# Mutating an antibody Fv against a WxcM-like protein

The target is the WxcM-like domain-containing protein from Segatella copri.

Target sequence: MKQEIANIIQLPKIFDPRGNLTVAEEQKNIPFHIKHVEWRYGMPAGTSLDPDIHHPKQVFIALSGSFTIEIKDGESTGSFFLNHPYQGLYLAENVEFKVRNCSSGAVILQLS

Starting Fv, with the heavy (H:) and light (L:) chains each numbered sequentially: VH: DVQLQESGPGLVKPSQSLSLTCTVTGYSITSGHGWNWIRQFPGNELEWMGRIDYDGWISYNPSLKSRISITRDTSKNQFFLQLNPVTTEDTATYYCARDDAGDGLFDYWGQGTLVTVSA VL: DIKMTQSPSLMSASPGEKVTMTCSASSSDIHVYWYQQKPRSSPKPWIYLTSKLASGVPARFSGSGSGTSYSLTISSMEAEDAATYYCQQNSYMPSTFGAGTKLEIK

A model of the two together, with the target as the first chain:
Amino acid sequence: MKQEIANIIQLPKIFDPRGNLTVAEEQKNIPFHIKHVEWRYGMPAGTSLDPDIHHPKQVFIALSGSFTIEIKDGESTGSFFLNHPYQGLYLAENVEFKVRNCSSGAVILQLS
Amino acid sequence: DVQLQESGPGLVKPSQSLSLTCTVTGYSITSGHGWNWIRQFPGNELEWMGRIDYDGWISYNPSLKSRISITRDTSKNQFFLQLNPVTTEDTATYYCARDDAGDGLFDYWGQGTLVTVSA
Amino acid sequence: DIKMTQSPSLMSASPGEKVTMTCSASSSDIHVYWYQQKPRSSPKPWIYLTSKLASGVPARFSGSGSGTSYSLTISSMEAEDAATYYCQQNSYMPSTFGAGTKLEIK
Repeated sequence: MKQEIANIIQLPKIFDPRGNLTVAEEQKNIPFHIKHVEWRYGMPAGTSLDPDIHHPKQVFIALSGSFTIEIKDGESTGSFFLNHPYQGLYLAENVEFKVRNCSSGAVILQLS
Repeated sequence: DVQLQESGPGLVKPSQSLSLTCTVTGYSITSGHGWNWIRQFPGNELEWMGRIDYDGWISYNPSLKSRISITRDTSKNQFFLQLNPVTTEDTATYYCARDDAGDGLFDYWGQGTLVTVSA
Repeated sequence: DIKMTQSPSLMSASPGEKVTMTCSASSSDIHVYWYQQKPRSSPKPWIYLTSKLASGVPARFSGSGSGTSYSLTISSMEAEDAATYYCQQNSYMPSTFGAGTKLEIK
């Protein structure tokens, strides 16, 4: 039930002493065709993003830093902490959410 | 110069409602941050109860969800706690606090108000 | 809910001693916050994001940790450091606190 609306996706963590690699591939580790790629950066201290309730399926990745995503599904709530670039949060279409506690220098990647 | 101050009755009877007000000066509660209620029990344990964000997003501790309501009056720069019904286990010092939404720190706290729930 | 376990619950130290207290989290790689509380006072922000000192905190304080294990250290105990210290996480909702470490001066 909970995994039908939101779940953590594990992305490859390919170790290399010159810098680790991860990969997002549509219809492989991302469970939809990727049509848009957005990232938010340079967020001021104290920033949270406005709630969103009208959106397609999407995946959030913390490319740098960390943030928390709170979700609402009827009376149920959920909370996901993203702090690694090799993990994503999948949200089903129109799941109500809010991004909070963006660390200094956080970069939020959204695939949709 | 941000200040928070709790107010409300210090004595409440079991099965009734606890109502508290946090009055904020020096910062508009709609300009940013989260506006939280935190309580401290007689054994000194701290419990985050819930918050209302500057944009009206509300979050409750699941342990309290059936009994808690947090609201605000933006024209008075106040936010409110209601806990209904209460038992003697709700006896605690109640704090309001602002979080630094970017860093997550509770950076400003009120002085606290003791609420005793007793017959 | 994320459980924050502080150890010890009570400790004492003489002036000049190094003090270390610990906080263990039930989830890995979170941000940990510390608050100082003296009797009849509200908690004060002390350390944030695991290792950063809040405004006005003396340089003898430091925070560290990673994974599930975090600590607060006082390099040289002073009388005014006697207080109760709480660790806290705010990465996951609900935010949760440790039970506190009471630090007394000998």

All structures and binding changes here are computed rather than measured, and reflect how a prediction judges each variant's interface.

## Variant 1: G to R at position H:102

My guess from the prediction is that G to R at position H:102 strengthens binding. The glycine, in CDR-H3, only grazes the target. The arginine lies against the target loop at M43, P44 and A45 and hydrogen bonds to the M43 backbone, while its own main chain pairs with that of target T47, N101 and C102.

Nearby, H:H33 and H:D100 pick up hydrogen bonds to the backbone of target G46, although L:H31 loses one to target S66. I read this as a loosely held loop becoming properly seated. This variant becomes the incumbent.

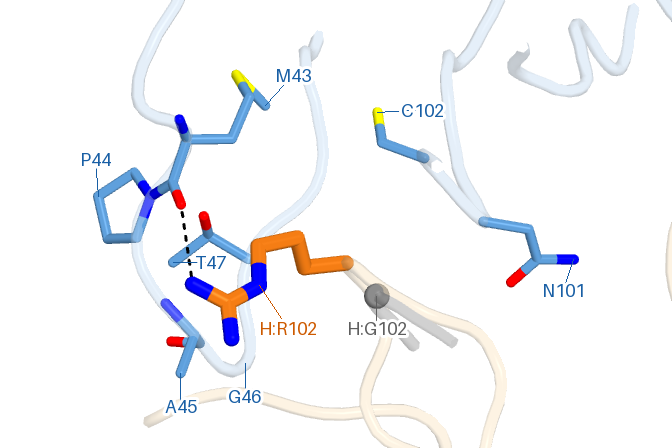
G to R at position H:102, with the old residue gray, the new one orange, and target M43 to T47, N101 and C102 blue. These views use one predicted model apiece and draw its polar contacts as dashes; the text goes by what most predictions agree on, which may be fewer bonds.

## Variant 2: R to Q at position H:102

R to Q at position H:102 is likely a setback for predicted binding. Of the arginine's contacts, glutamine retains only the packing against target A45. The bond to target M43 and the main-chain pairing disappear, as does a backbone hydrogen bond from H:G104 to target N101. Polarity alone seems insufficient here, perhaps because glutamine lacks the reach. The arginine stays.

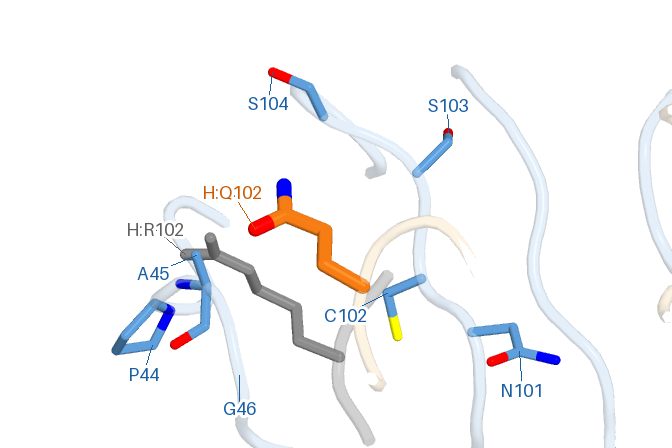
R to Q at position H:102, beside target P44 to G46 and N101 to S104.

## Variant 3: G to E at position H:34

Against this target, G to E at position H:34 is computed to be strongly unfavorable. This CDR-H1 glycine just brushes target R100, so an acid might seem a natural partner. But the variant cannot be placed reliably on the target, leaving no new contacts to interpret. I suspect there is little room for a side chain, with H:D53 and H:D99 already attending to that arginine.

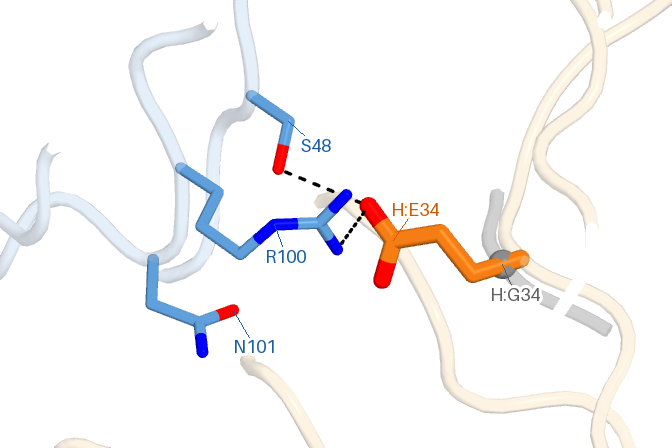
G to E at position H:34, near target S48, R100 and N101.

## Variant 4: D to G at position H:99

D to G at position H:99 sharply weakens modelled binding. In the incumbent, this CDR-H3 aspartate forms a salt bridge with target R100, and with glycine no dependable complex emerges. Losing the charge pair is the simplest explanation, though glycine could also loosen the loop that presents H:R102. The aspartate is kept.

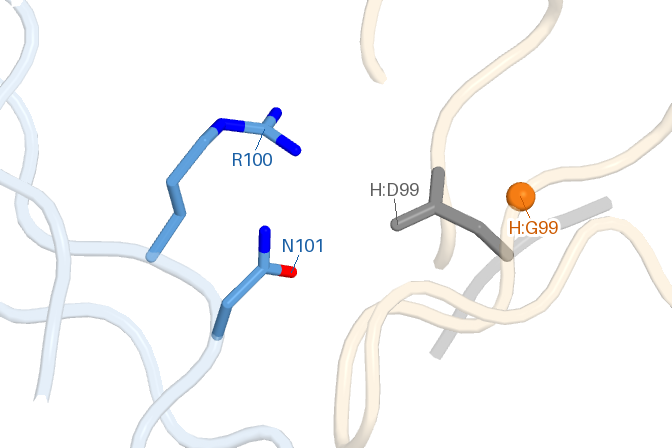
D to G at position H:99, with target R100 and N101.

## Variant 5: R to M at position H:102

The variant with R to M at position H:102 shows reduced predicted binding. Methionine fits against target M43, P44, S48, L49 and C102 and preserves the main-chain pairing with N101 and C102. It gives up the hydrogen bonds to target M43 and T47, however, and H:Y54 loses its bond to the backbone of target S48. Hydrophobic packing apparently does not repay those polar contacts, and the incumbent stands.

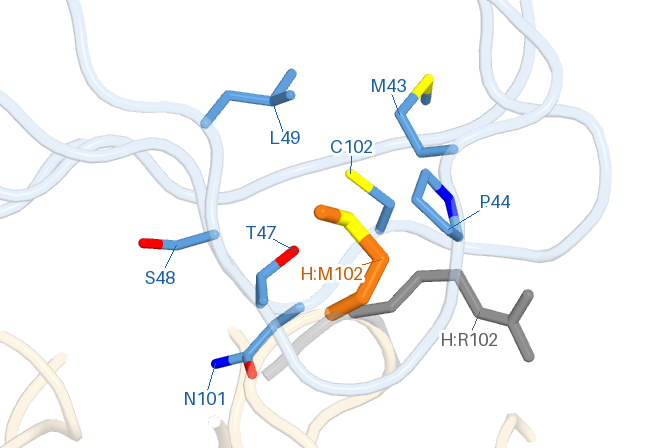
R to M at position H:102, among target M43, P44, S48, L49, N101 and C102.

## Variant 6: R to L at position H:102

I expect from the model that R to L at position H:102 weakens binding. Leucine touches target M43 and C102 and still pairs through its backbone with N101 and C102, but its side chain cannot donate a hydrogen bond to M43. H:H33 also lets go of target G46, and H:Y54 trades its bond to the target S48 backbone for simple packing. The arginine, which stays, appears to help its neighbours hold this loop.

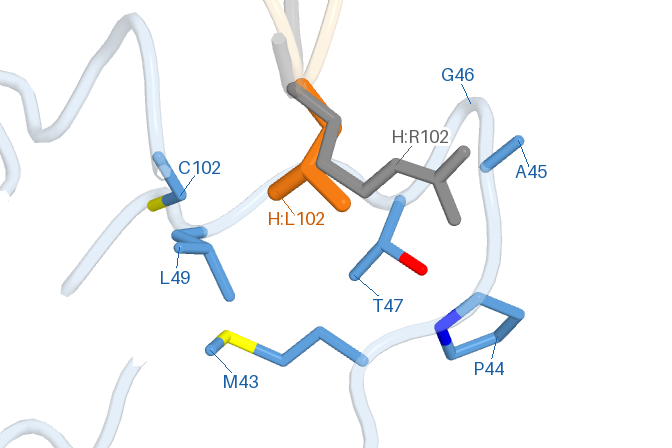
R to L at position H:102, alongside target M43 to T47, L49 and C102.

## Variant 7: S to G at position L:28

S to G at position L:28 is predicted to be a wash. Serine and glycine both sit at the fringe of the interface, in CDR-L1, scarcely reaching target N83. The backbone bond from H:G104 to target N101 drops out at no evident cost, which suggests that it is dispensable. The mutation is not carried forward.

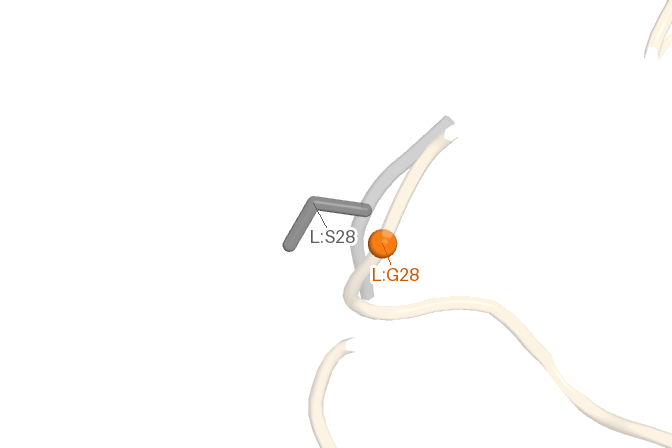
S to G at position L:28, with no target residue near enough to draw.

## Variant 8: Y to M at position L:92

Y to M at position L:92 comes out as highly unfavorable in the prediction. The CDR-L3 tyrosine rests against target F81, whereas methionine spreads across S79, F80 and F81. Meanwhile H:H33 loses its hold on target G46, and H:Y54 its bond to the backbone of target S48.

Touching more residues need not mean a better fit. My inference is that the aromatic contact helps set the angle of the whole Fv, so that the heavy chain feels its loss. The tyrosine remains.

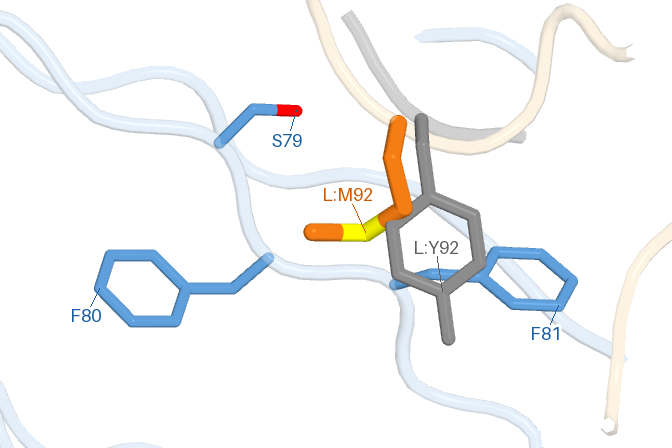
Y to M at position L:92, against target S79, F80 and F81.

## Variant 9: Y to K at position H:54

Y to K at position H:54 greatly weakens predicted binding. This CDR-H2 tyrosine leans on target T47 and hydrogen bonds to target D50 and the S48 backbone. Lysine could in principle pair with D50, yet the model settles on no trustworthy arrangement. A flexible amine is probably a poor substitute for a ring that both packs and holds a hydroxyl in place.

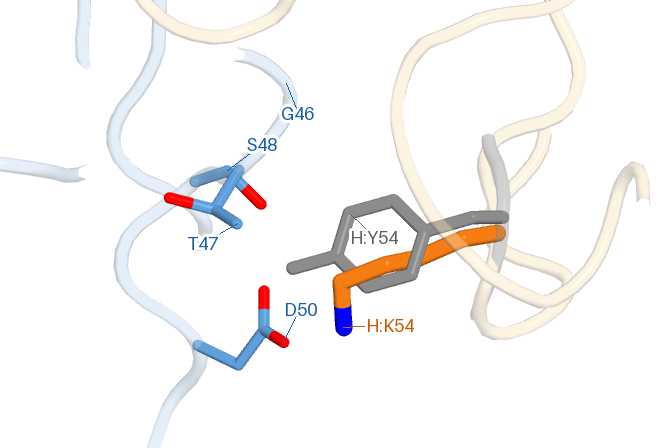
Y to K at position H:54, overlaid on the incumbent's pose with target G46, T47, S48 and D50.

## Variant 10: W to R at position H:57

The variant carrying W to R at position H:57 shows much poorer computed binding. The CDR-H2 tryptophan covers target strand residues E70 to K72 and E96 to K98, and hydrogen bonds to E70. With arginine, the binding geometry becomes uncertain. Although this patch offers glutamates, it also carries lysines, and it seems to need a broad ring lying across it more than another charge.

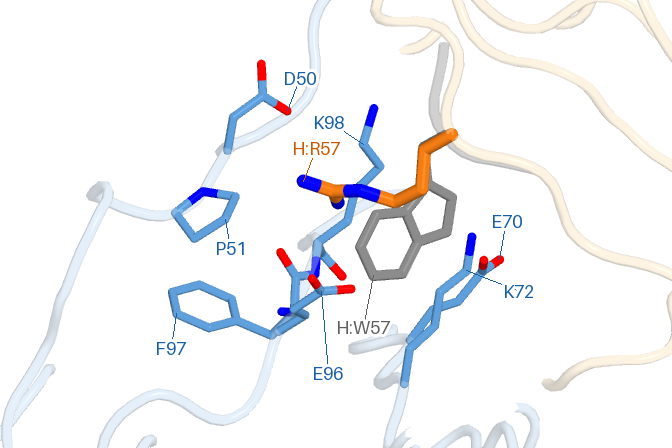
W to R at position H:57, superposed on the incumbent's pose with target E70 to K72 and E96 to K98.

## Variant 11: D to L at position H:53

My reading of the prediction is that D to L at position H:53 weakens binding severely. The CDR-H2 aspartate forms salt bridges with target K98 and R100, and leucine merely rests against them. H:A101 gains a contact with target G46, but hydrogen bonds are lost from H:Y54, H:W57 and H:R102 to target S48, E70 and T47, respectively. Covering basic groups without offering a polar partner is the likely cost.

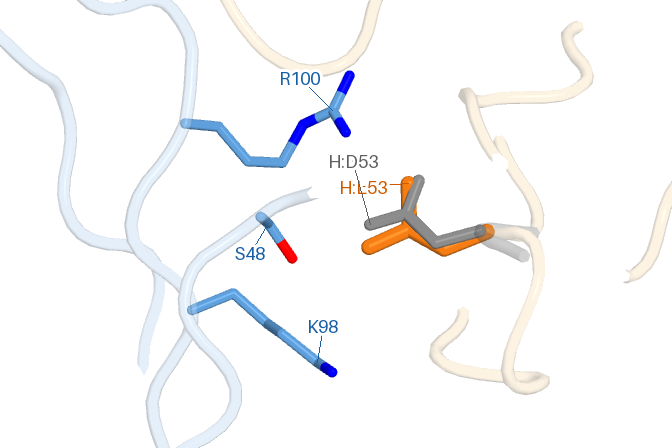
D to L at position H:53, facing target S48, K98 and R100.

## Variant 12: D to A at position H:53

D to A at position H:53 is likely a major setback, as modelled. Alanine cannot form the salt bridges to target K98 and R100, and the variant has no well-defined docking. Since a small nonpolar residue suffers as leucine does, I would blame lost polarity ahead of excess bulk. The incumbent is unchanged.

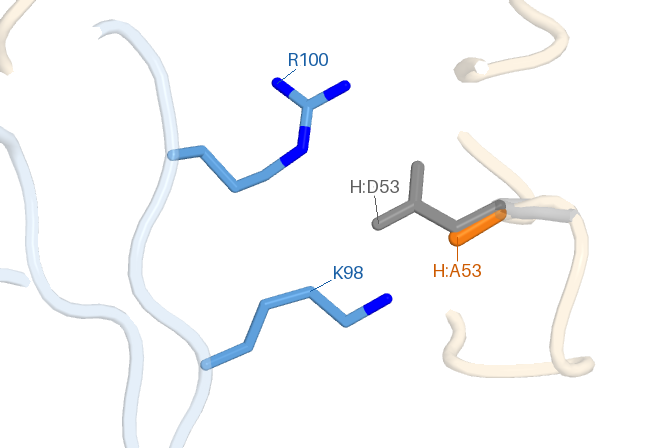
D to A at position H:53, laid onto the incumbent's pose beside target K98 and R100.

## Variant 13: G to A at position H:104

For predicted binding to the target, G to A at position H:104 is very unfavorable. The CDR-H3 glycine makes a backbone hydrogen bond to target N101, and adding just a methyl leaves the complex unresolved. That bond vanishes harmlessly in variant 7, so its loss is an unlikely explanation. More plausibly, the loop needs glycine's small size or its unusual backbone angles.

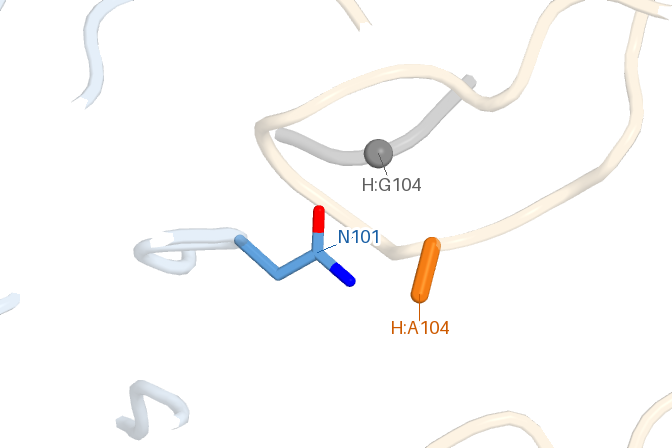
G to A at position H:104, next to target N101.

## Variant 14: W to N at position H:57

W to N at position H:57 is computed to weaken binding drastically. Asparagine can donate a hydrogen bond, as the indole does to target E70, but it is too small to span the strands bearing target K72 and F97. No credible placement is found. Together with the arginine result, this points to the tryptophan's large, flat surface as the feature that matters.

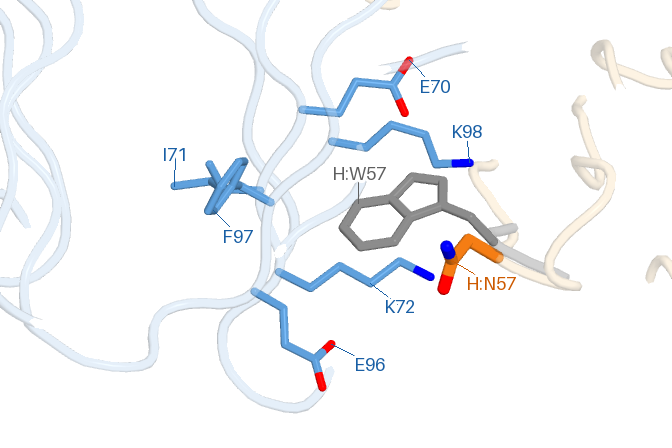
W to N at position H:57, set onto the incumbent's pose with target E70 to K72 and E96 to K98.

## Variant 15: R to W at position H:102

The variant with R to W at position H:102 shows far weaker modelled binding. Arginine runs along target M43, P44 and A45, whereas the tryptophan variant has no position on the target that I would trust. A rigid indole may be too wide to let the main chains meet. Everything tried here is consistent with a preference for a long, slender hydrogen-bond donor, and the arginine is retained.

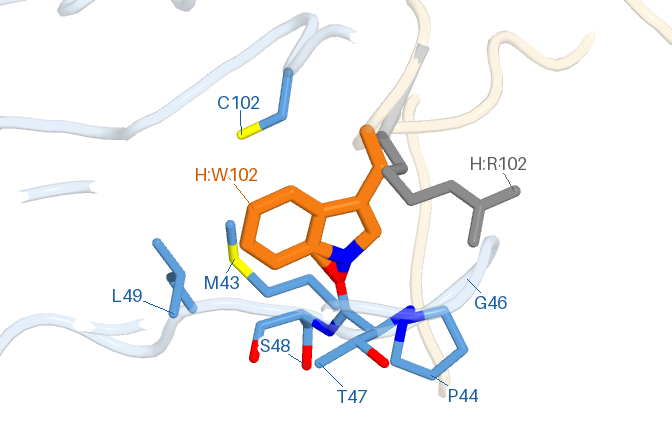
R to W at position H:102, among target M43, P44, G46 to L49 and C102.

## Variant 16: I to T at position H:58

Going by the prediction, my guess is that I to T at position H:58 weakens binding a great deal. This CDR-H2 residue keeps its backbone hydrogen bond to target K72, and threonine adds a side-chain bond to the same lysine. The contacts therefore do not explain the result. The incumbent keeps its isoleucine.

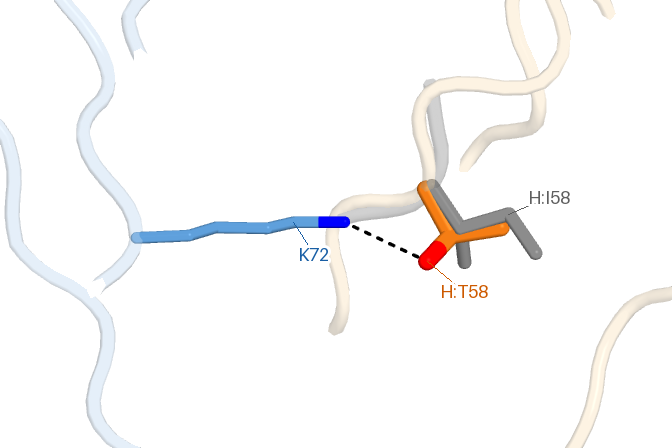
I to T at position H:58, beside target K72.

## Variant 17: D to Q at position H:53

D to Q at position H:53 is likely an improvement in predicted binding. The salt bridges to target K98 and R100 give way to hydrogen bonds with target S48 and R100, plus packing against R100. Both basic residues still have acidic partners, with H:D55 serving K98 and H:D99 serving R100.

Set beside leucine and alanine, this suggests that the position needs hydrogen bonding more than negative charge. The longer amide can link a target strand to the neighbouring loop. This variant, which also carries H:R102, becomes the incumbent.

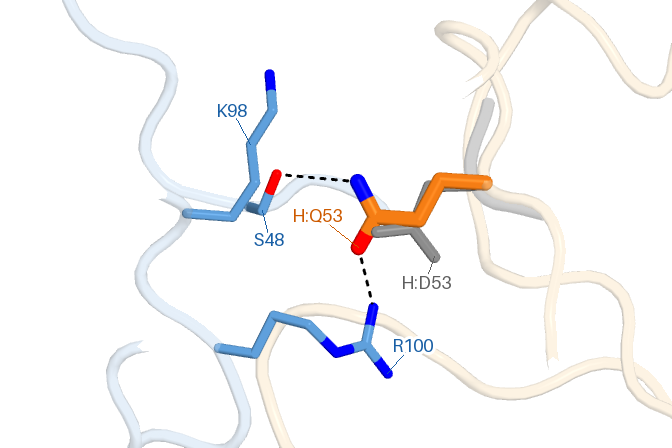
D to Q at position H:53, with target S48, K98 and R100.

## Variant 18: G to I at position H:104

G to I at position H:104 is modelled as deeply unfavorable. In the new incumbent the glycine only skims target N101, yet replacing it leaves no convincing bound structure. As with alanine, I infer crowding or a strained CDR-H3 backbone, either of which a branched side chain could cause. The glycine stays.

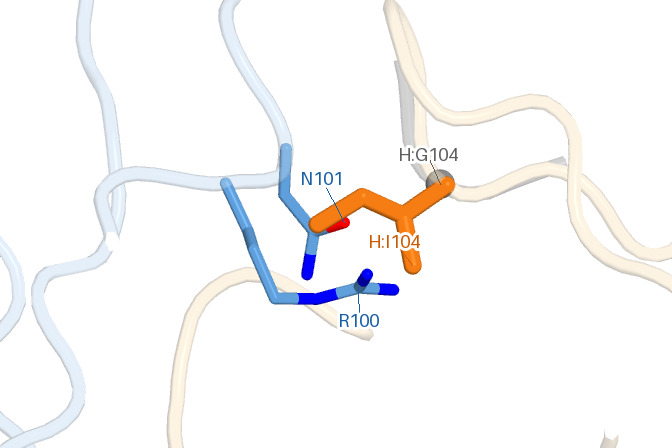
G to I at position H:104, overlaid on the incumbent's pose near target R100 and N101.

## The best design and what the target wants

The best design is variant 17, which combines G to R at position H:102 with D to Q at position H:53. It is predicted to bind far better than the starting Fv, and its interface is modelled with confidence.

Final sequence: VH: DVQLQESGPGLVKPSQSLSLTCTVTGYSITSGHGWNWIRQFPGNELEWMGRIQYDGWISYNPSLKSRISITRDTSKNQFFLQLNPVTTEDTATYYCARDDARDGLFDYWGQGTLVTVSA VL: DIKMTQSPSLMSASPGEKVTMTCSASSSDIHVYWYQQKPRSSPKPWIYLTSKLASGVPARFSGSGSGTSYSLTISSMEAEDAATYYCQQNSYMPSTFGAGTKLEIK

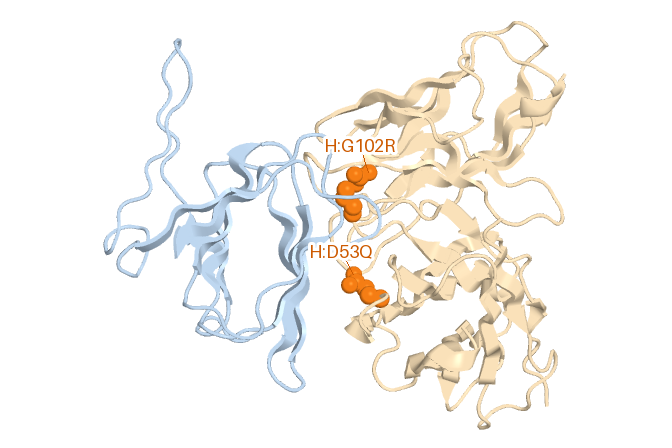
The whole final complex, with the target pale blue, the binder pale orange and the side chains that differ from the start as orange spheres.

The predictions favor a binder that grips the target's exposed loop backbone around M43 to G46 and N101 to C102. Arginine at H:102 does this best among the residues tried, combining packing with a hydrogen bond to the M43 backbone. Around target R100 they favor polar partners, namely aspartate at H:99 for the salt bridge and glutamine, ahead of aspartate, at H:53.

They also favor keeping the aromatics, with H:W57 across the target strands, H:Y54 against target T47, S48 and D50, and L:Y92 on target F81. Glycine is preferred at H:34 and H:104 despite making little contact, and isoleucine over threonine at H:58, while peripheral L:28 accepts serine or glycine.

The changes to avoid, on these predictions, are nonpolar residues at H:53, removal of the acid at H:99, a shorter or bulkier residue at H:102, side chains on those two glycines, and flexible or small replacements for the aromatic rings.